# A helical minibinder against a C-glycoside deglycosidase beta subunit domain

The target was a C-glycoside deglycosidase beta subunit domain-containing protein from an unclassified Microbacterium, possibly just one domain of it. Its binding site consisted mostly of loops.

Target sequence: MARVLMLEGALGSAPEGYLLRISLPWIRSMPLSCVTGLRVQIDAEPEERLTIDIDGRTVTPSDLARSDKWWFLQDHLQLRGHRRLRPGAHTVTASFQLVVPYLNGHDGGPLTVPFRDDRTLELDCPAPVPSASLPVA

Starting 75-residue binder: GLSLKERLMERLVKKLGSEKIVEEFIDYHFGQEEFDEFVDEMEEYLANEENQEKFIDAVLDLAEEFLEAYKAANQ

Folding the sequences together gives this model.
Amino acid sequence: MARVLMLEGALGSAPEGYLLRISLPWIRSMPLSCVTGLRVQIDAEPEERLTIDIDGRTVTPSDLARSDKWWFLQDHLQLRGHRRLRPGAHTVTASFQLVVPYLNGHDGGPLTVPFRDDRTLELDCPAPVPSASLPVA
Amino acid sequence: GLSLKERLMERLVKKLGSEKIVEEFIDYHFGQEEFDEFVDEMEEYLANEENQEKFIDAVLDLAEEFLEAYKAANQ
Repeated sequence: MARVLMLEGALGSAPEGYLLRISLPWIRSMPLSCVTGLRVQIDAEPEERLTIDIDGRTVTPSDLARSDKWWFLQDHLQLRGHRRLRPGAHTVTASFQLVVPYLNGHDGGPLTVPFRDDRTLELDCPAPVPSASLPVA
Repeated sequence: GLSLKERLMERLVKKLGSEKIVEEFIDYHFGQEEFDEFVDEMEEYLANEENQEKFIDAVLDLAEEFLEAYKAANQ
């Protein structure tokens, strides 16, 4: 499914490489263990050492399968790549699948829903526009 | 028969009590255009009525949580 995962300010620089912030494209908060096949490409080059920030810790994609943490609605998942990016625009692809345990897959297991977003993003774009969603109250 | 979106909208109005609250729910979690696109894609991807009903139930659960928060905030 082609869904918006990355907003205008999603791509940031870091001392060790770059940061990429992605939004949950689902209707409920999901366990991080339901996120599979997480991949990032920058300028058509796959990120070979992708890591994820969870509660102040940095983990690998394989650690997500064992995580007891959640990706909450309205929260971004912060990813890290280990390649310094030049200033300016980059093409960024983010993709993953969600395993949805309460929906039935065609093979008798839970339904797996694929997501992909392709964007041209400016590195360190000034702060994001306020969310289109307002908090309740 | 009715599309997934039509069925979902009927159930949302019934669950939330008014079209205004449904609009606010949709704007809060999705945006109107994004919601329409999302539901259209999900109808095709879910393929069968059982999954579609489970998807509707999941959206209604989210809507019920929204309504509870909405009422608490507008006391």

Binder helix 3 lay against target M1, W26, I27 and the L111–P114 strand. Helix 4 faced target I27, R28 and the Y102–N104 loop, while helix 2 reached S133–P135. All structures and binding effects described here were computed, not measured. Each variant was compared with the parent sequence, the best design up to that point.

## Helix 3 and the target's W26–I27 patch

The first variant was F38L/A69S. Binder F38 rested against target M1, R3, W26 and I27, whereas A69 had no consistent partner. The pair was predicted to bind worse and was dropped. It could not be placed reliably on the target, perhaps because leucine covered less surface than the ring, although A69S may have contributed.

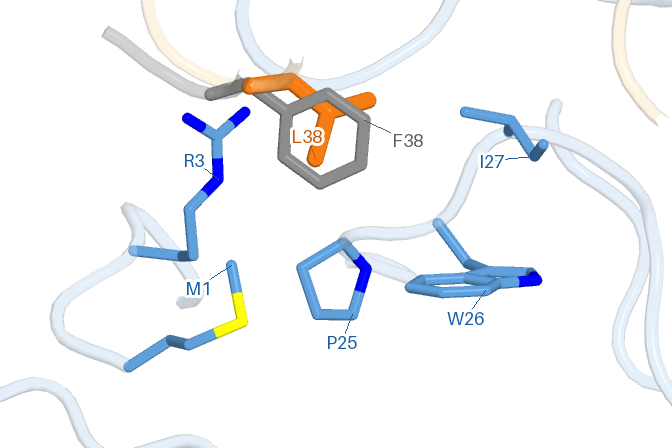
F38L beside target M1, R3, W26 and I27, with the old side chain gray, the new one orange and target residues blue. Dashes in these pictures mark polar contacts in a single prediction; the discussion ignores those that don't recur across predictions.

In M42I/Y70I, binder M42 had touched target M1 and W26, and Y70 had made no lasting contact. This variant was predicted to bind far better and became the parent sequence. I42 kept both partners and added target V113, while I70 stayed out of the interface. Binder K54 now met target L103, F55 met W26, and the E34 backbone hydrogen-bonded to R3. A stiffer, branched side chain at 42 plausibly fitted more snugly, but neither mutation was tested alone.

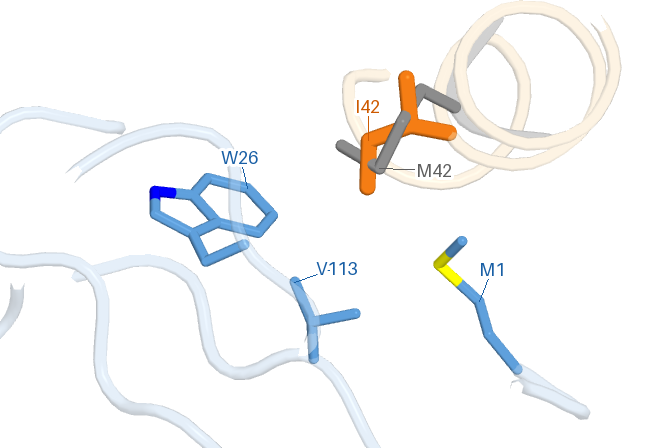
M42I among target M1, W26 and V113.

F35I/V59A changed two binder residues near target I27, which F35 grazed and V59 pressed against. Predicted binding was far worse, and no dependable complex emerged. Smaller side chains may have loosened both the cover over I27 and the binder's own core.

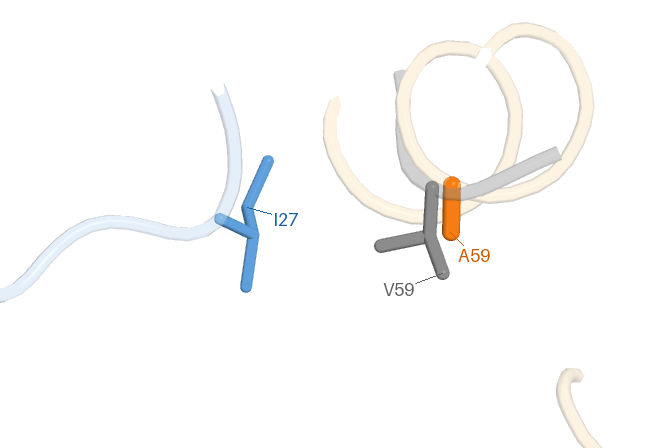
V59A near target I27, overlaid on the parent's pose.

## Helix 4 opposite target R28 and Y102

A58I enlarged a binder alanine that touched target Y102. The variant was predicted to bind worse and was set aside. I58 reached target I27, R28 and Y102, but binder E34, F55 and V59 lost their respective contacts with R3, W26 and I27. In this parent's orientation, the extra bulk apparently came at its neighbours' expense.

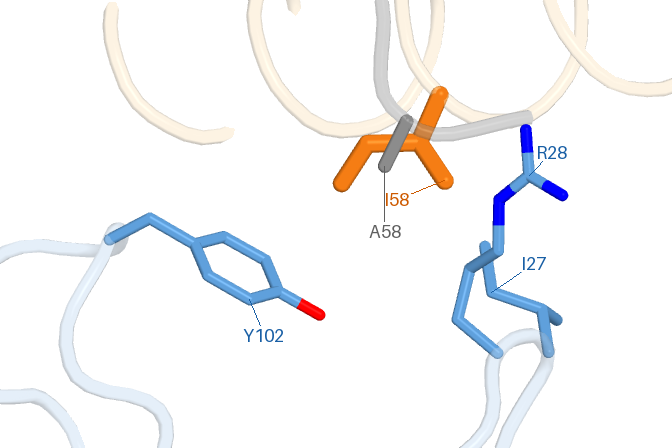
A58I with target I27, R28 and Y102.

A58G removed the same methyl group from beside target Y102. This was predicted to bind far worse, with no well-defined binding mode. Glycine probably both sacrificed the contact and destabilised the helix.

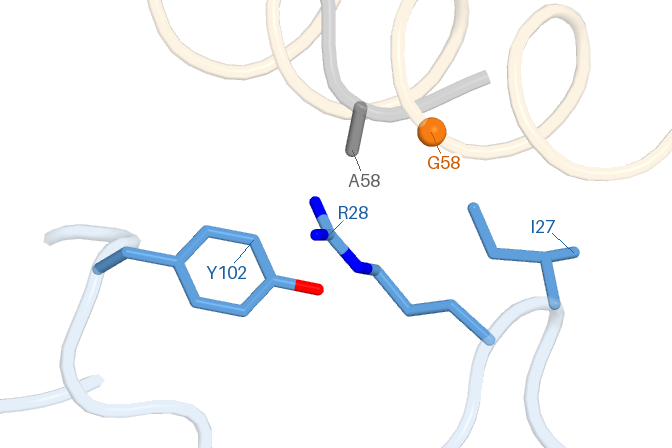
A58G with target I27, R28 and Y102.

With D61W, tryptophan replaced a binder aspartate that only brushed target R28. The prediction was for far worse binding, and the binder's placement became uncertain. Even a loosely held carboxylate may have complemented the arginine in a way a bulky neutral ring could not.

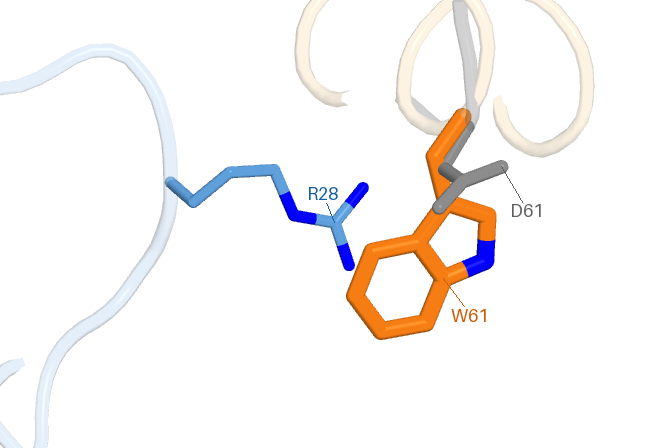
D61W near target R28, superimposed on the parent's pose.

## Helix 3 and the target's L111–P114 strand

F30M/I42Y altered binder F30, which lay on target I27, and I42, which sat among M1, W26 and V113. The variant was predicted to bind far worse and had no reliable docked arrangement. Tyrosine may have been too large or polar for position 42, though its effect could not be separated from that of F30M.

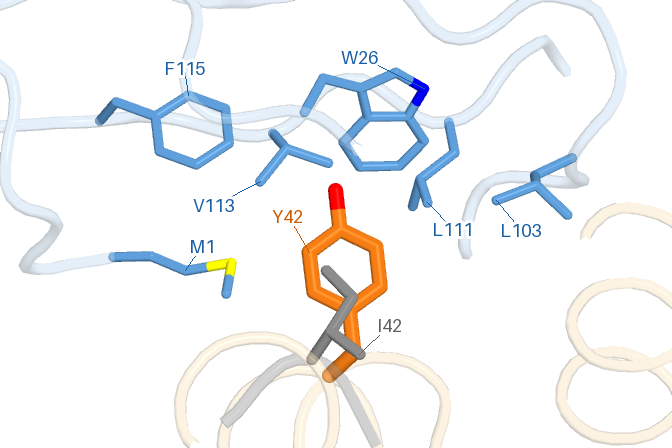
I42Y amid target M1, W26, L103, L111 and V113.

I42Q/A58M changed the same binder isoleucine along with the alanine facing target Y102. It too was predicted to bind far worse, leaving M42I/Y70I as the parent sequence. No clear interface formed. Burying an amide among nonpolar groups could have been responsible, as could crowding at 58.

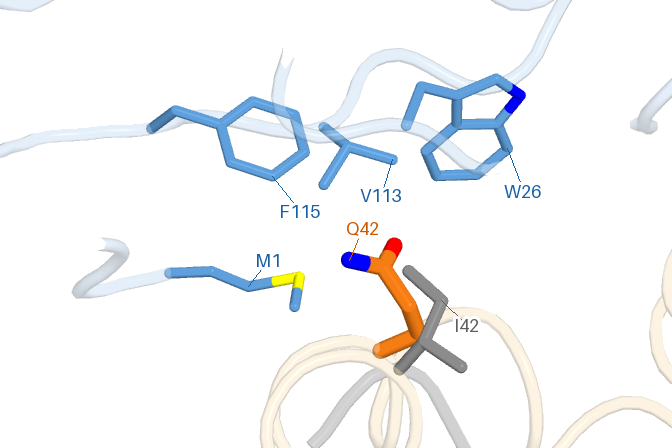
I42Q near target M1, W26, V113 and F115, overlaid on the parent's pose.

Y45Q replaced a binder tyrosine that hydrogen-bonded to the target M1 backbone and leaned on M1, V113 and P114. The mutant was predicted to bind better and was carried forward. Q45 itself made only glancing contacts, but the binder shifted. Its E44 backbone bonded to target H106, A47 paired backbone to backbone with N104, and L46 met L103. Binder E34, I42 and N51 let go of R3, V113 and L103, respectively. Removing the ring seems to have let the end of helix 3 settle against the target's L103–H106 loop.

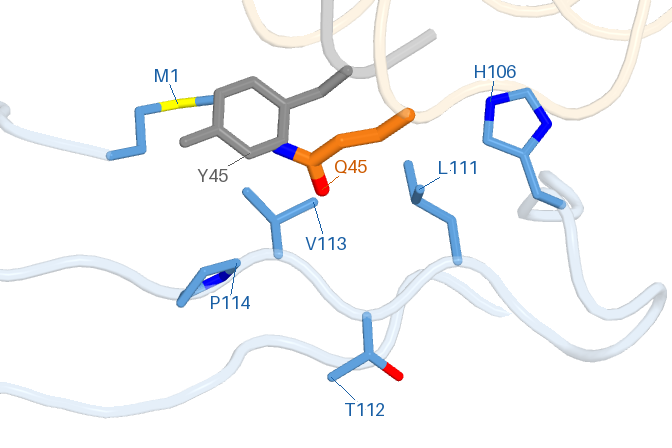
Y45Q with target M1, H106 and L111–P114.

## Around target I27

F30M, now on its own, replaced the binder ring lying on target I27. Binding was predicted to be worse, so F30 stayed. M30 touched target R3 instead, and the binder lost both A58's contact with I27 and D61's salt bridge to R28. The ring probably helped keep that target loop seated against helix 4.

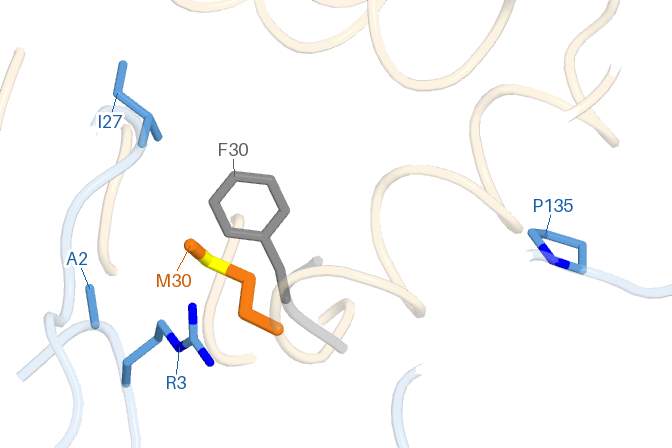
F30M beside target A2, R3, I27 and P135.

A58I was then made in the Y45Q background, where binder A58 touched target I27. Here it was predicted to bind better, and it joined the parent sequence. I58 again contacted target I27, R28 and Y102, while only binder F55's contact with L103 was lost. The shift that accompanied Y45Q had presumably made room for it, so a mutation rejected in one orientation became useful in another.

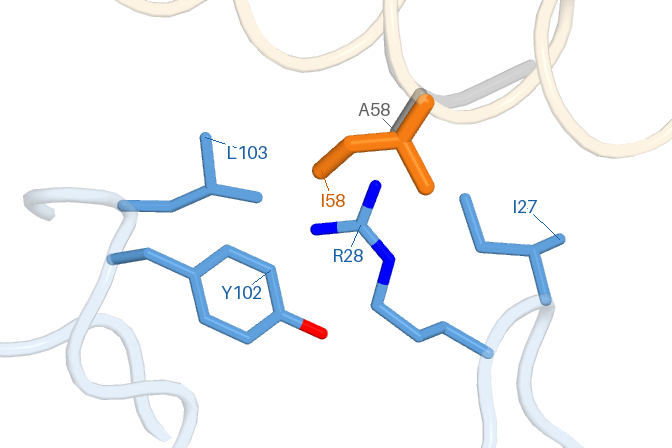
A58I with target I27, R28, Y102 and L103.

F38Y added a hydroxyl to the binder ring covering target M1, W26 and I27. The variant was predicted to bind far worse. Y38 traded W26 for R3, and the binder moved. New contacts with target A2, V113 and H106 appeared, but the backbone bonds from binder E44 and Q45 to H106 were lost, as was L46's contact with L103. The hydroxyl likely fitted this nonpolar patch poorly and displaced the helix.

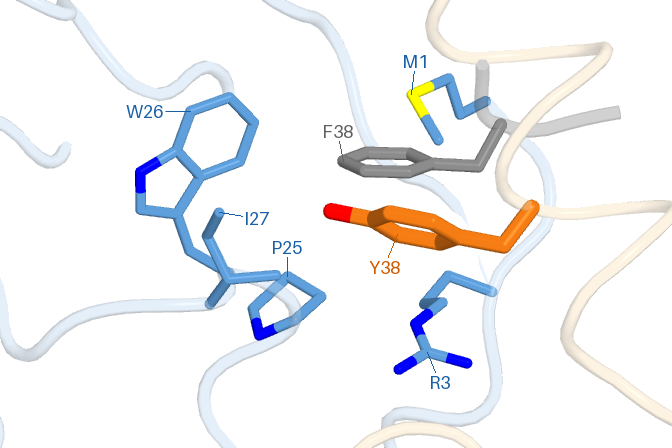
F38Y beside target M1, R3, W26 and I27.

## The target's S133–P135 segment and Y102–H106 loop

In Y28M/K54Y, binder Y28 had lain along target S133–P135, hydrogen-bonding to the backbone of S133 and L134, and K54 had touched L103. Together the mutations were predicted to make binding far worse, with no trustworthy placement. Methionine could not reproduce the tyrosine's hydrogen bonds, a plausible cause, though the new ring at 54 may also have interfered.

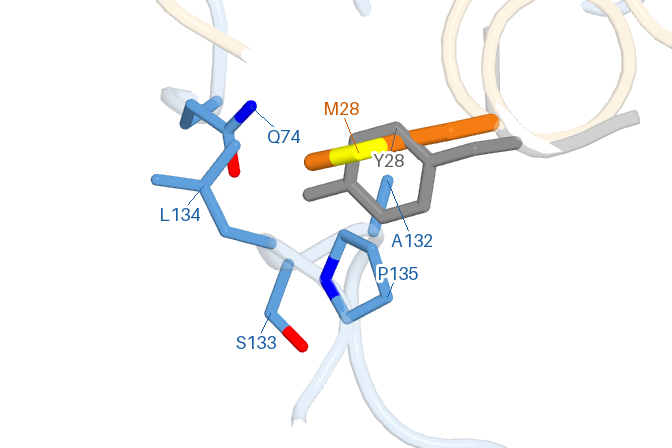
Y28M near target Q74 and A132–P135, overlaid on the parent's pose.

F55E put a carboxylate where binder F55 met target I27. This variant was predicted to bind far worse and yielded no convincing complex. Burying a charge against hydrophobic surface was the likely cost.

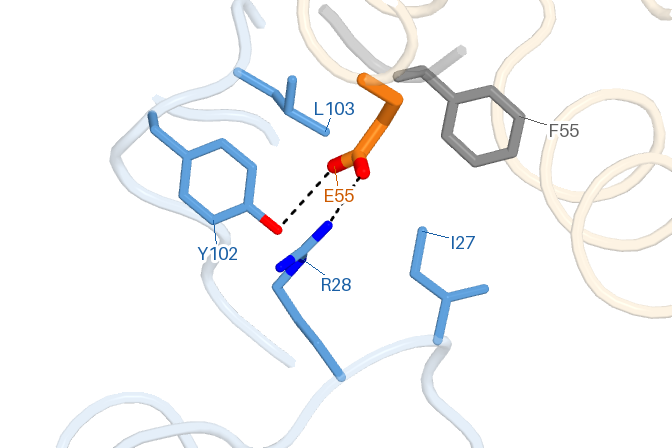
F55E with target I27, R28, Y102 and L103.

N51W replaced a binder asparagine that sat against target N104 and hydrogen-bonded to its backbone. Far worse binding was predicted, and the geometry was left unresolved. The indole probably could not make the same bond in the space available.

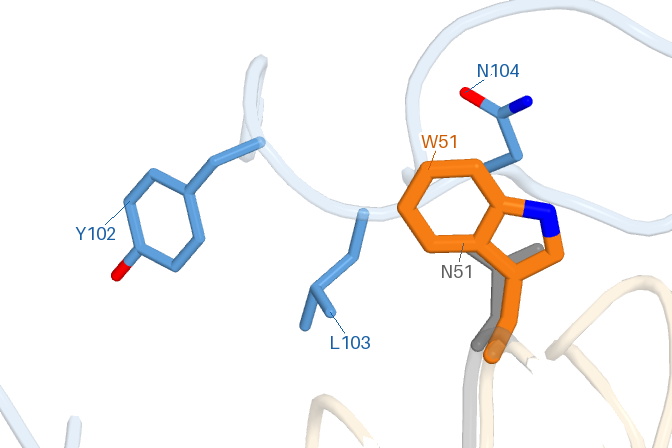
N51W beside target Y102, L103 and N104.

L46Y changed a binder loop residue that nestled against target L103 and L111 while its backbone bonded to H106. It was predicted to bind far worse, and the parent sequence was retained. With no reliable complex to inspect, one possible explanation is that the longer ring pushed the two loops apart.

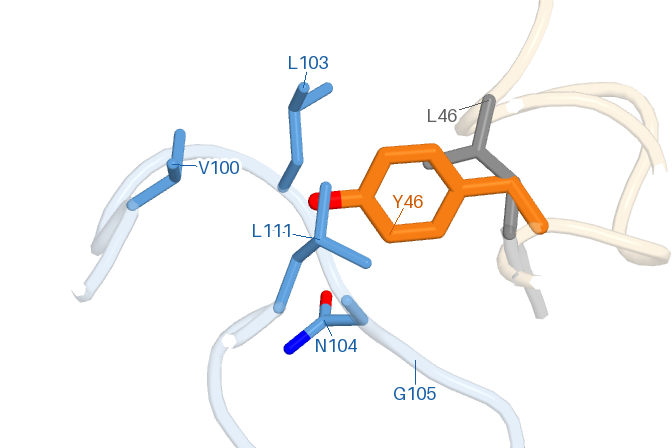
L46Y near target L103, N104, G105 and L111, superimposed on the parent's pose.

## The interface as a whole

The best design was M42I/Y45Q/A58I/Y70I. It was predicted to bind far better than the starting binder, through a confidently modelled interface.

Final sequence: GLSLKERLMERLVKKLGSEKIVEEFIDYHFGQEEFDEFVDEIEEQLANEENQEKFIDIVLDLAEEFLEAIKAANQ

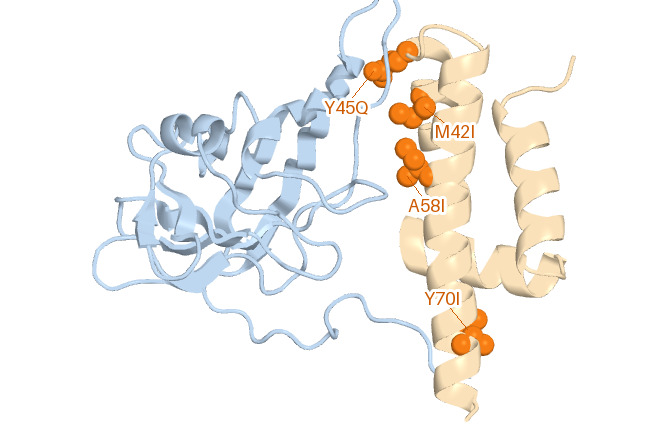
The final complex, with the target pale blue, the binder pale orange and side chains that differ from the start as orange spheres.

The predictions favored a nonpolar cradle around target M1, W26 and I27, built from binder phenylalanines at 30, 38 and 55, leucine at 62 and isoleucine at 42, the last introduced only alongside Y70I. They preferred glutamine to tyrosine at 45, with the backbone of binder residues 44–47 bonding to target N104 and H106, supported by leucine at 46 and asparagine at 51. Isoleucine at 58 helped only once Q45 was present. At the edges, they favored keeping binder D61 opposite target R28 and, on the evidence of a double mutant, Y28 along S133–P135.

They disfavored a hydroxyl at 38, a negative charge at 55, methionine at 30, glycine at 58, and large aromatic side chains at 46, 51 or 61.